Designing a minibinder against a VHS domain-containing protein

The site on this target, a VHS domain-containing protein from Cucujiformia, posed a problem of mixed chemistry. Acidic, basic and nonpolar side chains lay close together, and covering such a surface means stripping water from charged groups that then need other partners.

The target sequence was: MGLFGTSNDVVIADEVERATNENNVDDAWDQIIAVCDKAGKAAEEAKSYLRAIVKRLYNADPHIAIQAVTLLDACVKNSGRLFHVEVASREFENDFLKLQSKAHATVSKKLREALKRWAENEFKSDQQLNLIPSLYTKLKNSGVDFSSEMVS

The starting design, a three-helix minibinder of 77 residues, was: SRRRARRFLRELDRMEKALRELEREYPGDYMIQRILRALFQAIDEARRNPSNIRKWEKQLRALMDFLARLIERRRAQ

Modelled complex:
């Protein structure tokens, strides 16, 4: 039990909530950039930021959850390997699968689009990160639609 | 000052031109395209209200620095 870690987790949750706030009209890039910078600094921070982001993905308000997809994707692209290691985990794989059935359809679709990009880019060619490409391949082979050509 | 505002508007024009070239260079990169969209929107807003130059320079610099990092990581792959 780490009482000093509790205070840091509260700060991280608050930062993530500001970056995904229901009152944000446009993407909150100042907050998103700040999260990206911090989420890549150490393994403990990466884990804590990822948990906070996943909590927002579960939010019943799709506006909050969509912003959480944007934030997660920004961290994957900019926060570096320490964050990638946390994403390529059984814990995140389980959450991803739960979100496919429990989240709003738009959120689930955006997560699938992101998974495809991650598997093809940031997570390819590294055995330690193999859970992400493997998850993508498994879902694709089971018939999940990863097409993004839907006209809307 | 009108001179400072005119110089700022010319800087916005140069920035937008360079960003349009990056848009064509990375057409399939989802995050680069989202950041570019935010930059174009900020440039348009700055043009409509150039009297807030310091505010716009801060916002544009933050977005440009983030974009530069994304491109650097993409080129390292």
């Amino acid at each position: 039990m780490g009482l000093f870690g509790t205070s840091n987790d509260v700060v991280i949750a608050d930062e993530v909530e500001r970056a995904t706030n229901e009152n944000n009209v446009d993407d909150a890039w100042d907050q998103i950039i700040a999260v990206c910078d911090k989420a890549g600094k150490a393994a403990e921070e990466a884990k804590s930021y990822l948990r906070a982001i996943v909590k927002r993905l579960y939010n019943a308000d799709p506006h909050i959850a969509i912003q959480a997809v944007t934030l997660l994707d920004a961290c994957v692209k900019n926060s570096g390997r320490l964050f990638h290691v946390e994403v390529a985990s059984r814990e995140f794989e389980n959450d991803f699968l739960k979100l496919q059935s429990k989240a709003h359809a738009t959120v689930s679709k955006k997560l699938r689009e992101a998974l495809k990009r991650w598997a093809e880019n940031e997570f390819k060619s590294d055995q330690q990160l193999n859970l992400i490409p493997s998850l993508y391949t498994k879902l694709k082979n089971s018939g999940v639609d990863f097409s993004s050509e839907m006209v809307s | 000052s009108r001179r400072r505002a005119r110089r700022f508007l010319r800087e916005l024009d140069r920035m937008e031109k360079a960003l349009r070239e990056l848009e064509r260079e990375y057409p399939g990169d989802y995050m680069i395209q989202r950041i570019l969209r935010a930059l174009f929107q900020a440039i348009d807003e700055a043009r409509r209200n150039p009297s807030n130059i310091r505010k716009w320079e801060k916002q544009l610099r933050a977005l440009m620095d983030f974009l530069a990092r994304l491109i650097e990581r993409r080129r390292a792959q």

All structures and binding outcomes here were computed, and none was measured in an experiment. Each candidate was made from the running best, initially the starting design, which had no reliable placement on the target. Residues belong to the binder unless identified as the target's.

The first candidate carried Y30F, R34H and I35L in helix 2 and R73E in helix 3, none of which replaced a residue with assignable contacts. The predicted effect was weaker binding. The variant could not be placed reliably either, so no contact explained the loss.

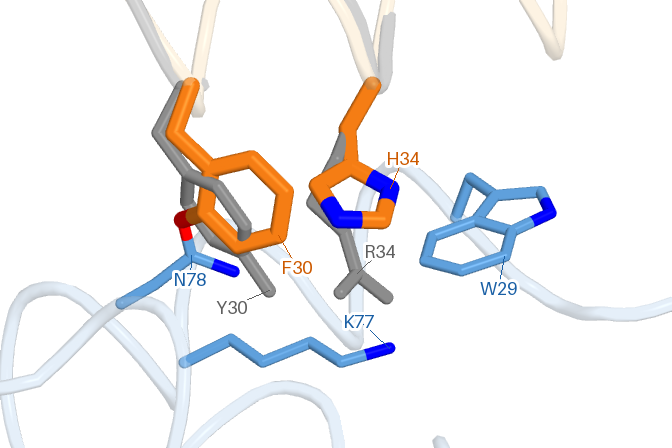
R34H and Y30F near target W29, K77 and N78, with the old binder overlaid on the new pose, old side chains gray, new ones orange and target residues blue. Here and below, any dashes link polar atoms that lie close in one sampled model; the text goes by what most predictions agree on, which may be fewer bonds.

The next candidate paired D29S, in the loop before helix 2, with L63I in helix 3, again with no known partners for the old residues. From what the model said, the pair had little effect on predicted binding. Its placement remained uncertain, and the starting design was kept.

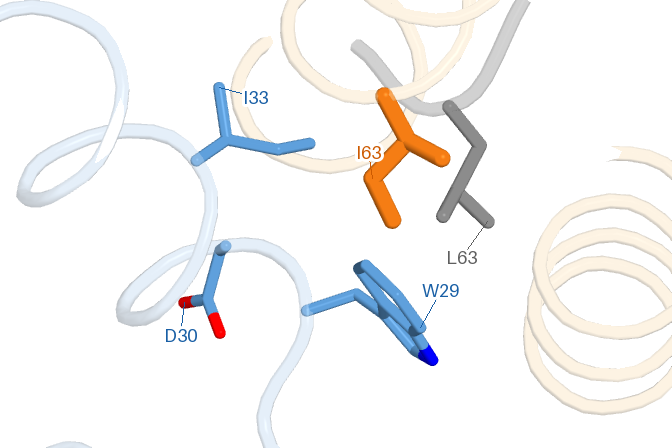
L63I beside target W29, D30 and I33.

D29I in the loop, Q41V in helix 2, and A62K and R69N in helix 3 were then made on the same unplaced design. Set against the running best, this variant was a weaker predicted binder. It offered no trustworthy interface from which to read a cause.

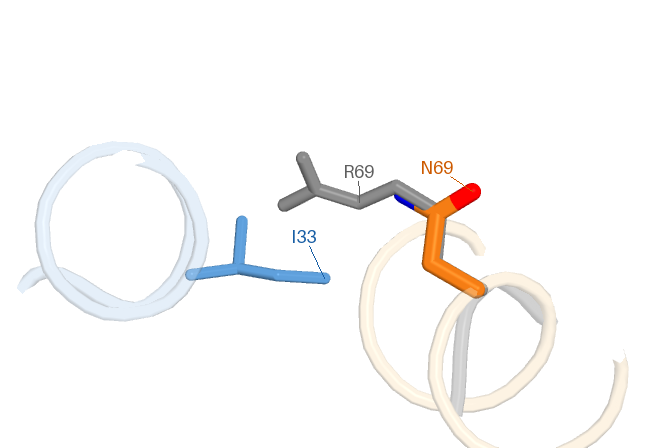
R69N near target I33, with the old binder overlaid on the new pose.

Another candidate combined A38G and Q41F in helix 2 with N52Q in the following loop, all at positions without defined contacts. Upon these edits, the complex was expected to form less readily. Glycine can destabilize a helix, but the binder's position was still unresolved and so was the reason.

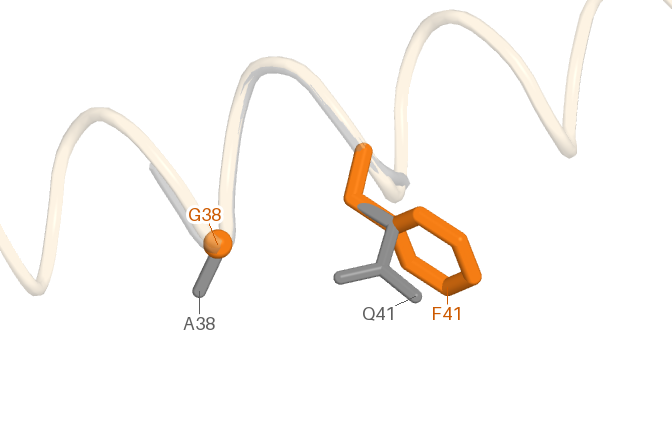
Q41F and A38G, with the old binder overlaid on the new pose and no target residue near enough to draw.

K55R and A62R came next, both in helix 3, where neither old residue had an identifiable partner. This pair was predicted to outperform the starting design and became the running best. The binder now took a definite position, with R62 lying against target D30, forming a salt bridge to its side chain and a hydrogen bond to its backbone. R55 made no lasting contact, so R62 was the more plausible contributor, although the edits were not separated. Lysine at 62 had not settled the binder earlier, perhaps because it offers fewer hydrogen-bonding options than arginine, or because of its accompanying edits.

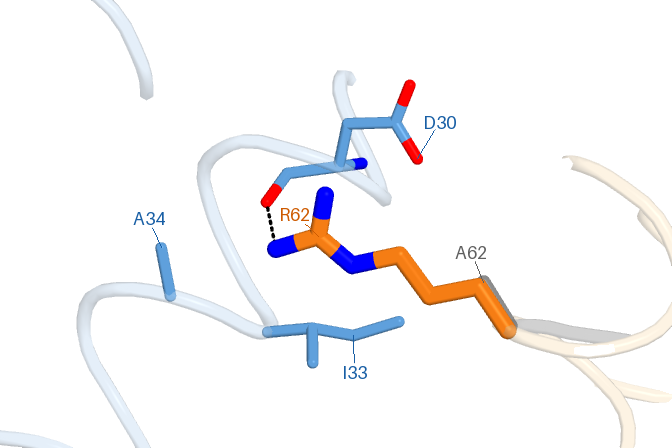
A62R beside target D30, I33 and A34.

On that background, D29Q changed a loop residue with no stable contact, while F66L changed a helix 3 ring that rested against target W29, I33, C36 and N78. The computed effect was much weaker binding. The binder lost its defined position, which suggested that the smaller leucine could not fill the largely nonpolar patch the ring had covered.

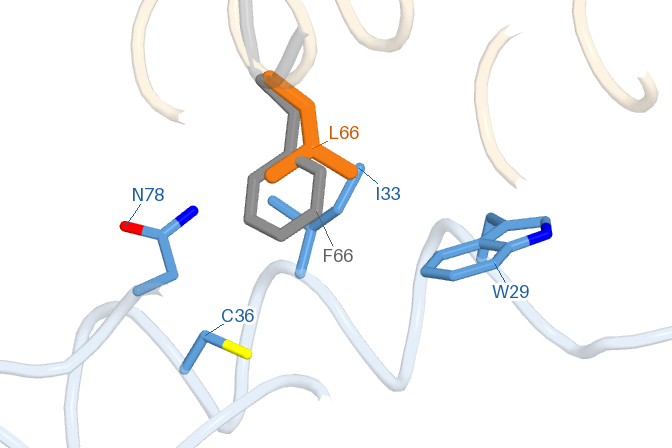
F66L overlaid on the earlier pose, with target W29, I33, C36 and N78.

The following candidate carried R34E, I35L, F66P and R73Q. R34 had paired with target D27, I35 had touched target W29, F66 had occupied its patch, and R73 had hydrogen-bonded to the backbone of target N78. These edits were predicted to diminish binding greatly. No dependable pose remained. Glutamate facing an aspartate and proline within a helix were both reasonable suspects.

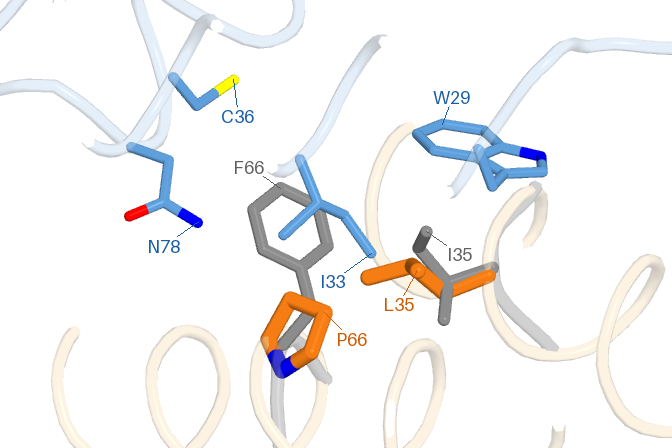
F66P and I35L overlaid on the earlier pose, with target W29, I33, C36 and N78.

D29A, R34L, I35T and L70V altered the loop, the partners of target D27 and W29, and a helix 3 leucine that lay against target K77 and N78. Beside the running best, this variant was predicted to be a far weaker binder. It could not be placed with confidence, possibly because it gave up a salt bridge and nonpolar surface together.

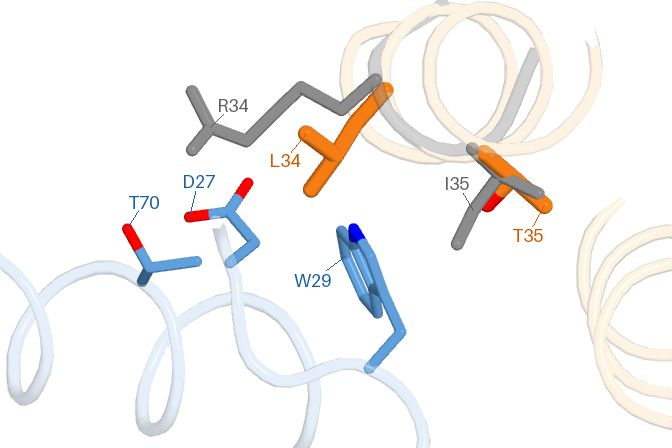
R34L and I35T overlaid on the earlier pose, with target D27, W29 and T70.

M31F was then tried with R73L. M31, early in helix 2, had nestled among target W29, D73, A74 and K77, while R73 had reached target N78. With both edits, the modelled complex formed far less readily. The binder's orientation became uncertain. A rigid ring may have fitted poorly where flexible methionine had lain, though leucine at 73 also lacked arginine's side-chain hydrogen bonding.

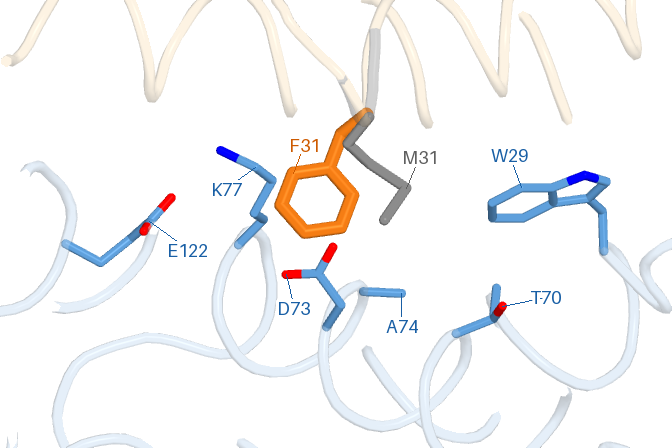
M31F overlaid on the earlier pose, with target residues including W29, D73, A74 and K77.

M31F appeared again with I35A, which shortened the isoleucine touching target W29. This pair was predicted to underperform the running best by a wide margin, and again no clear pose emerged. Because R73 was intact this time, suspicion of the phenylalanine grew, but lost packing at position 35 could also have been responsible.

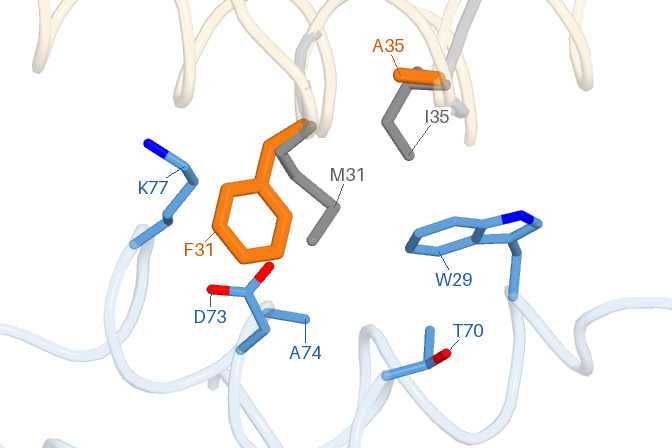
M31F and I35A overlaid on the earlier pose, with target W29, T70, D73, A74 and K77.

L63V, F66I, R69M and L70F all fell in helix 3. L63 and F66 had shared target W29, R69 had formed a salt bridge with target D37, and L70 had met target K77 and N78. The expected effect was much weaker binding. The binder no longer had a convincing placement, plausibly because smaller side chains loosened the packing on the tryptophan while a charge pair disappeared.

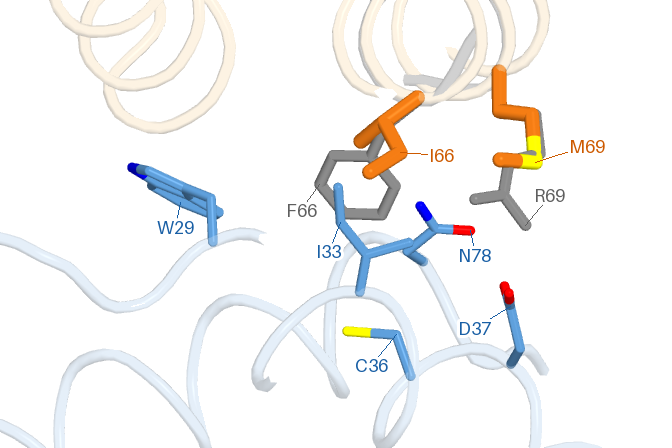
F66I and R69M overlaid on the earlier pose, with target W29, I33, C36, D37 and N78.

The next candidate joined E21R in helix 1 to M31L, A38G and E45G in helix 2. Neither glutamate had engaged the target consistently, A38 had only grazed target W29, and M31 had occupied the niche beside it. From what the model said, the set enhanced predicted binding, and it became the running best. L31 lay against target D73, A74 and K77. Elsewhere, Y30 gained a hydrogen bond to target T70, Q41 settled against target D26, and the hydrogen bond from R73 moved from the backbone of target N78 to that of target K77. Leucine may have seated helix 2 better, and shedding negative charge may have suited the site's aspartates, but no edit was isolated.

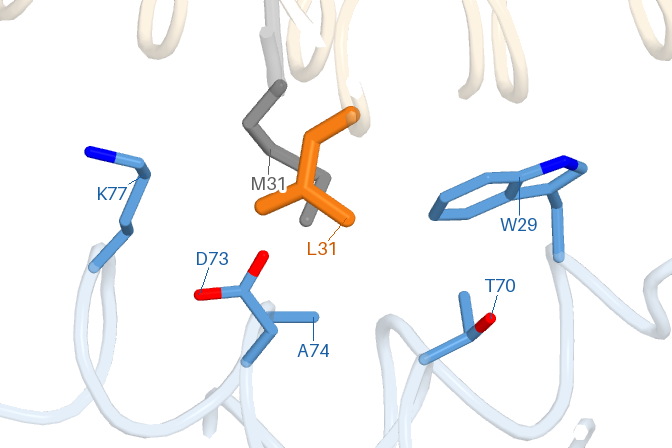
M31L among target W29, T70, D73, A74 and K77.

Y30W, L31F, Q41I and the C-terminal edit Q77N followed. Y30 had contacted target T70 and R117, L31 had filled its niche, Q41 had hydrogen-bonded to target D26, and Q77 had touched target N121. Set against the running best, the variant was a far weaker predicted binder. Its pose was unreliable, perhaps because enlarging neighboring side chains crowded the start of helix 2 and removed the tyrosine hydroxyl.

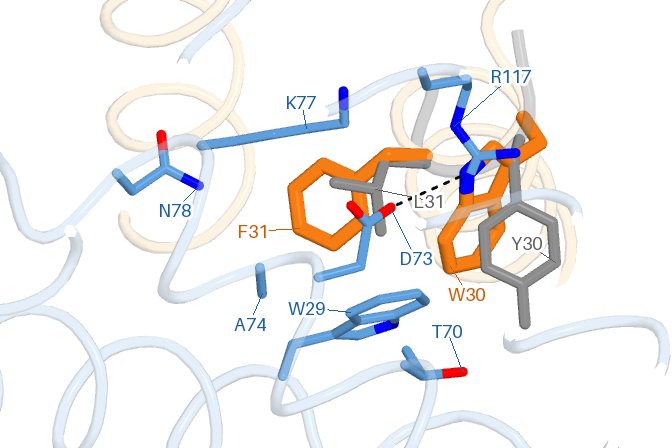
L31F and Y30W with target residues including W29, T70, K77 and R117.

Another candidate combined Q41F, L63I and L70N, whose old residues had contacted target D26, W29 and K77, respectively. Upon these edits, the complex was predicted to form far more readily, and this became the running best. F41 covered target V25 and D26, I63 stayed against target W29, and N70 hydrogen-bonded to target N78. R34 now also leaned on target W29 and R37 formed a salt bridge with target D26, although Q77 left target N121 and R74 approached the like charge of target K77.

The ring probably added buried surface along the target loop, while asparagine suited a polar edge. Credit could not be divided, however. Q41F had been in a losing set and L63I in a neutral one before the binder had a defined pose, so their value may have depended on context.

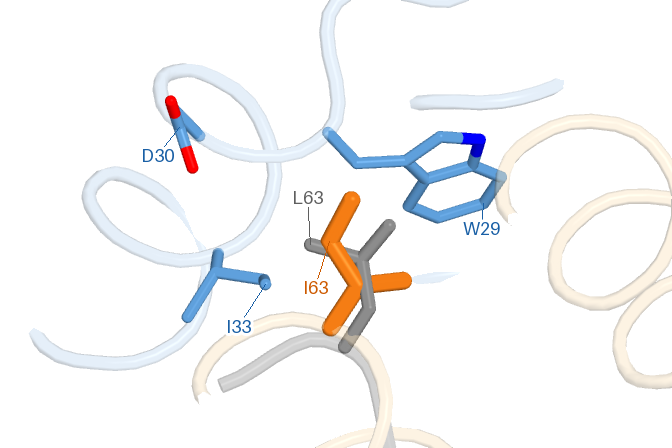
L63I with target W29, D30 and I33.

L31F was next paired with L36I in helix 2. L31 now touched target W29, A74 and K77, whereas L36 had no persistent partner on the target. The pair was predicted to underperform the running best. F31 kept the same neighbors, but Y30 lost its hydrogen bond to target T70, R34 left target W29 and bonded to that threonine, and R62 lost its bond to the backbone of target D30. The ring may have nudged the binder out of register, consistent with the losses in every candidate containing F31, though that edit was never made alone.

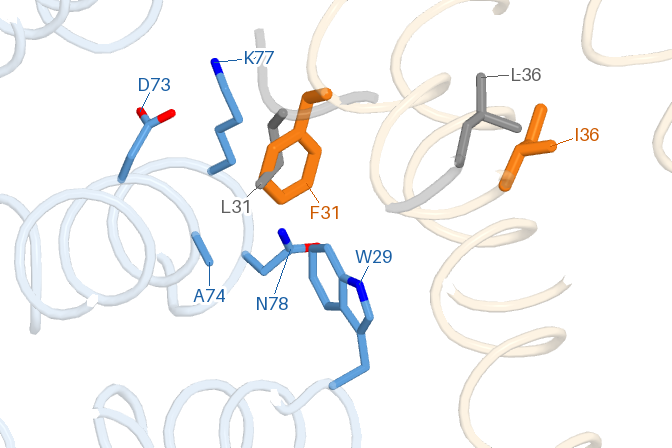
L31F and L36I with target W29, D73, A74, K77 and N78.

Y30Q, F41Y, R62A and I63W spanned both contacting helices. Y30 had engaged target T70 and R117, F41 target V25 and D26, R62 target D30, and I63 target W29. The predicted effect was much weaker binding. No secure placement survived. Removing the arginine's salt bridge or forcing a bulky indole against the target's tryptophan could each have contributed.

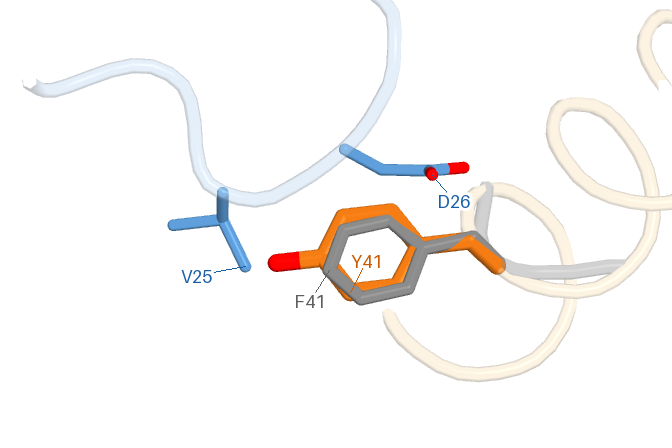
F41Y overlaid on the earlier pose, with target V25 and D26.

M15L changed a helix 1 residue with no regular target contact, and R34L changed the arginine that paired with target D27 and leaned on target W29. According to the model, the pair was expected to diminish binding sharply. L34 still touched the tryptophan, but the salt bridge was gone, Y30 lost its bond to target T70, and R62 lost its packing and backbone bond at target D30. Nonpolar contact alone seemed insufficient at position 34, although an effect of M15L on the fold could not be excluded.

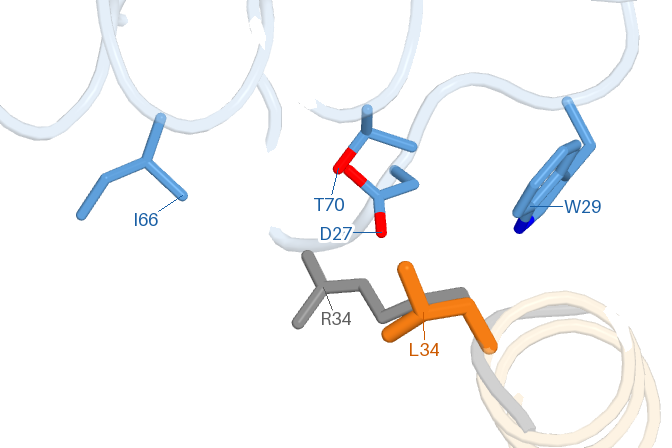
R34L with target D27, W29, I66 and T70.

The best design overall was therefore the one produced by Q41F, L63I and L70N, which also carried forward K55R, A62R, E21R, M31L, A38G and E45G. It was predicted to bind far better than the start, with a confidently modelled interface.

Its sequence was: SRRRARRFLRELDRMEKALRRLEREYPGDYLIQRILRGLFFAIDGARRNPSNIRRWEKQLRRIMDFLARNIERRRAQ

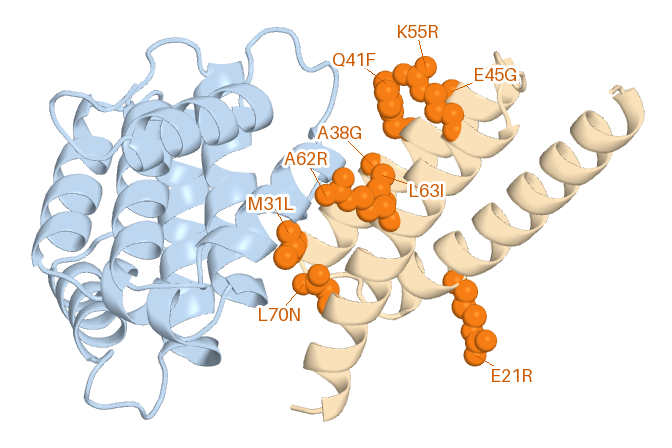
The whole final complex, with the target pale blue, the binder pale orange and side chains that differ from the start shown as orange spheres.

The predictions favored a nonpolar center built around target W29 by helices 2 and 3: leucine at 31, isoleucine at 35, isoleucine or leucine at 63, and phenylalanine at 66 extending to target I33 and C36. Beside it they favored arginines at 34, 37, 62 and 69, facing target D27, D26, D30 and D37, respectively. At the edges, the preferred design placed F41 against the target loop and offered hydrogen bonds from Y30 to target T70 and from N70 to target N78. Because edits always came in groups, these preferences remain inferences. The changes to avoid, on the same computed evidence, were a phenylalanine at 31, a smaller side chain at 35, loss of the ring at 66, and replacement of Y30 or the arginines at 34, 62 and 69.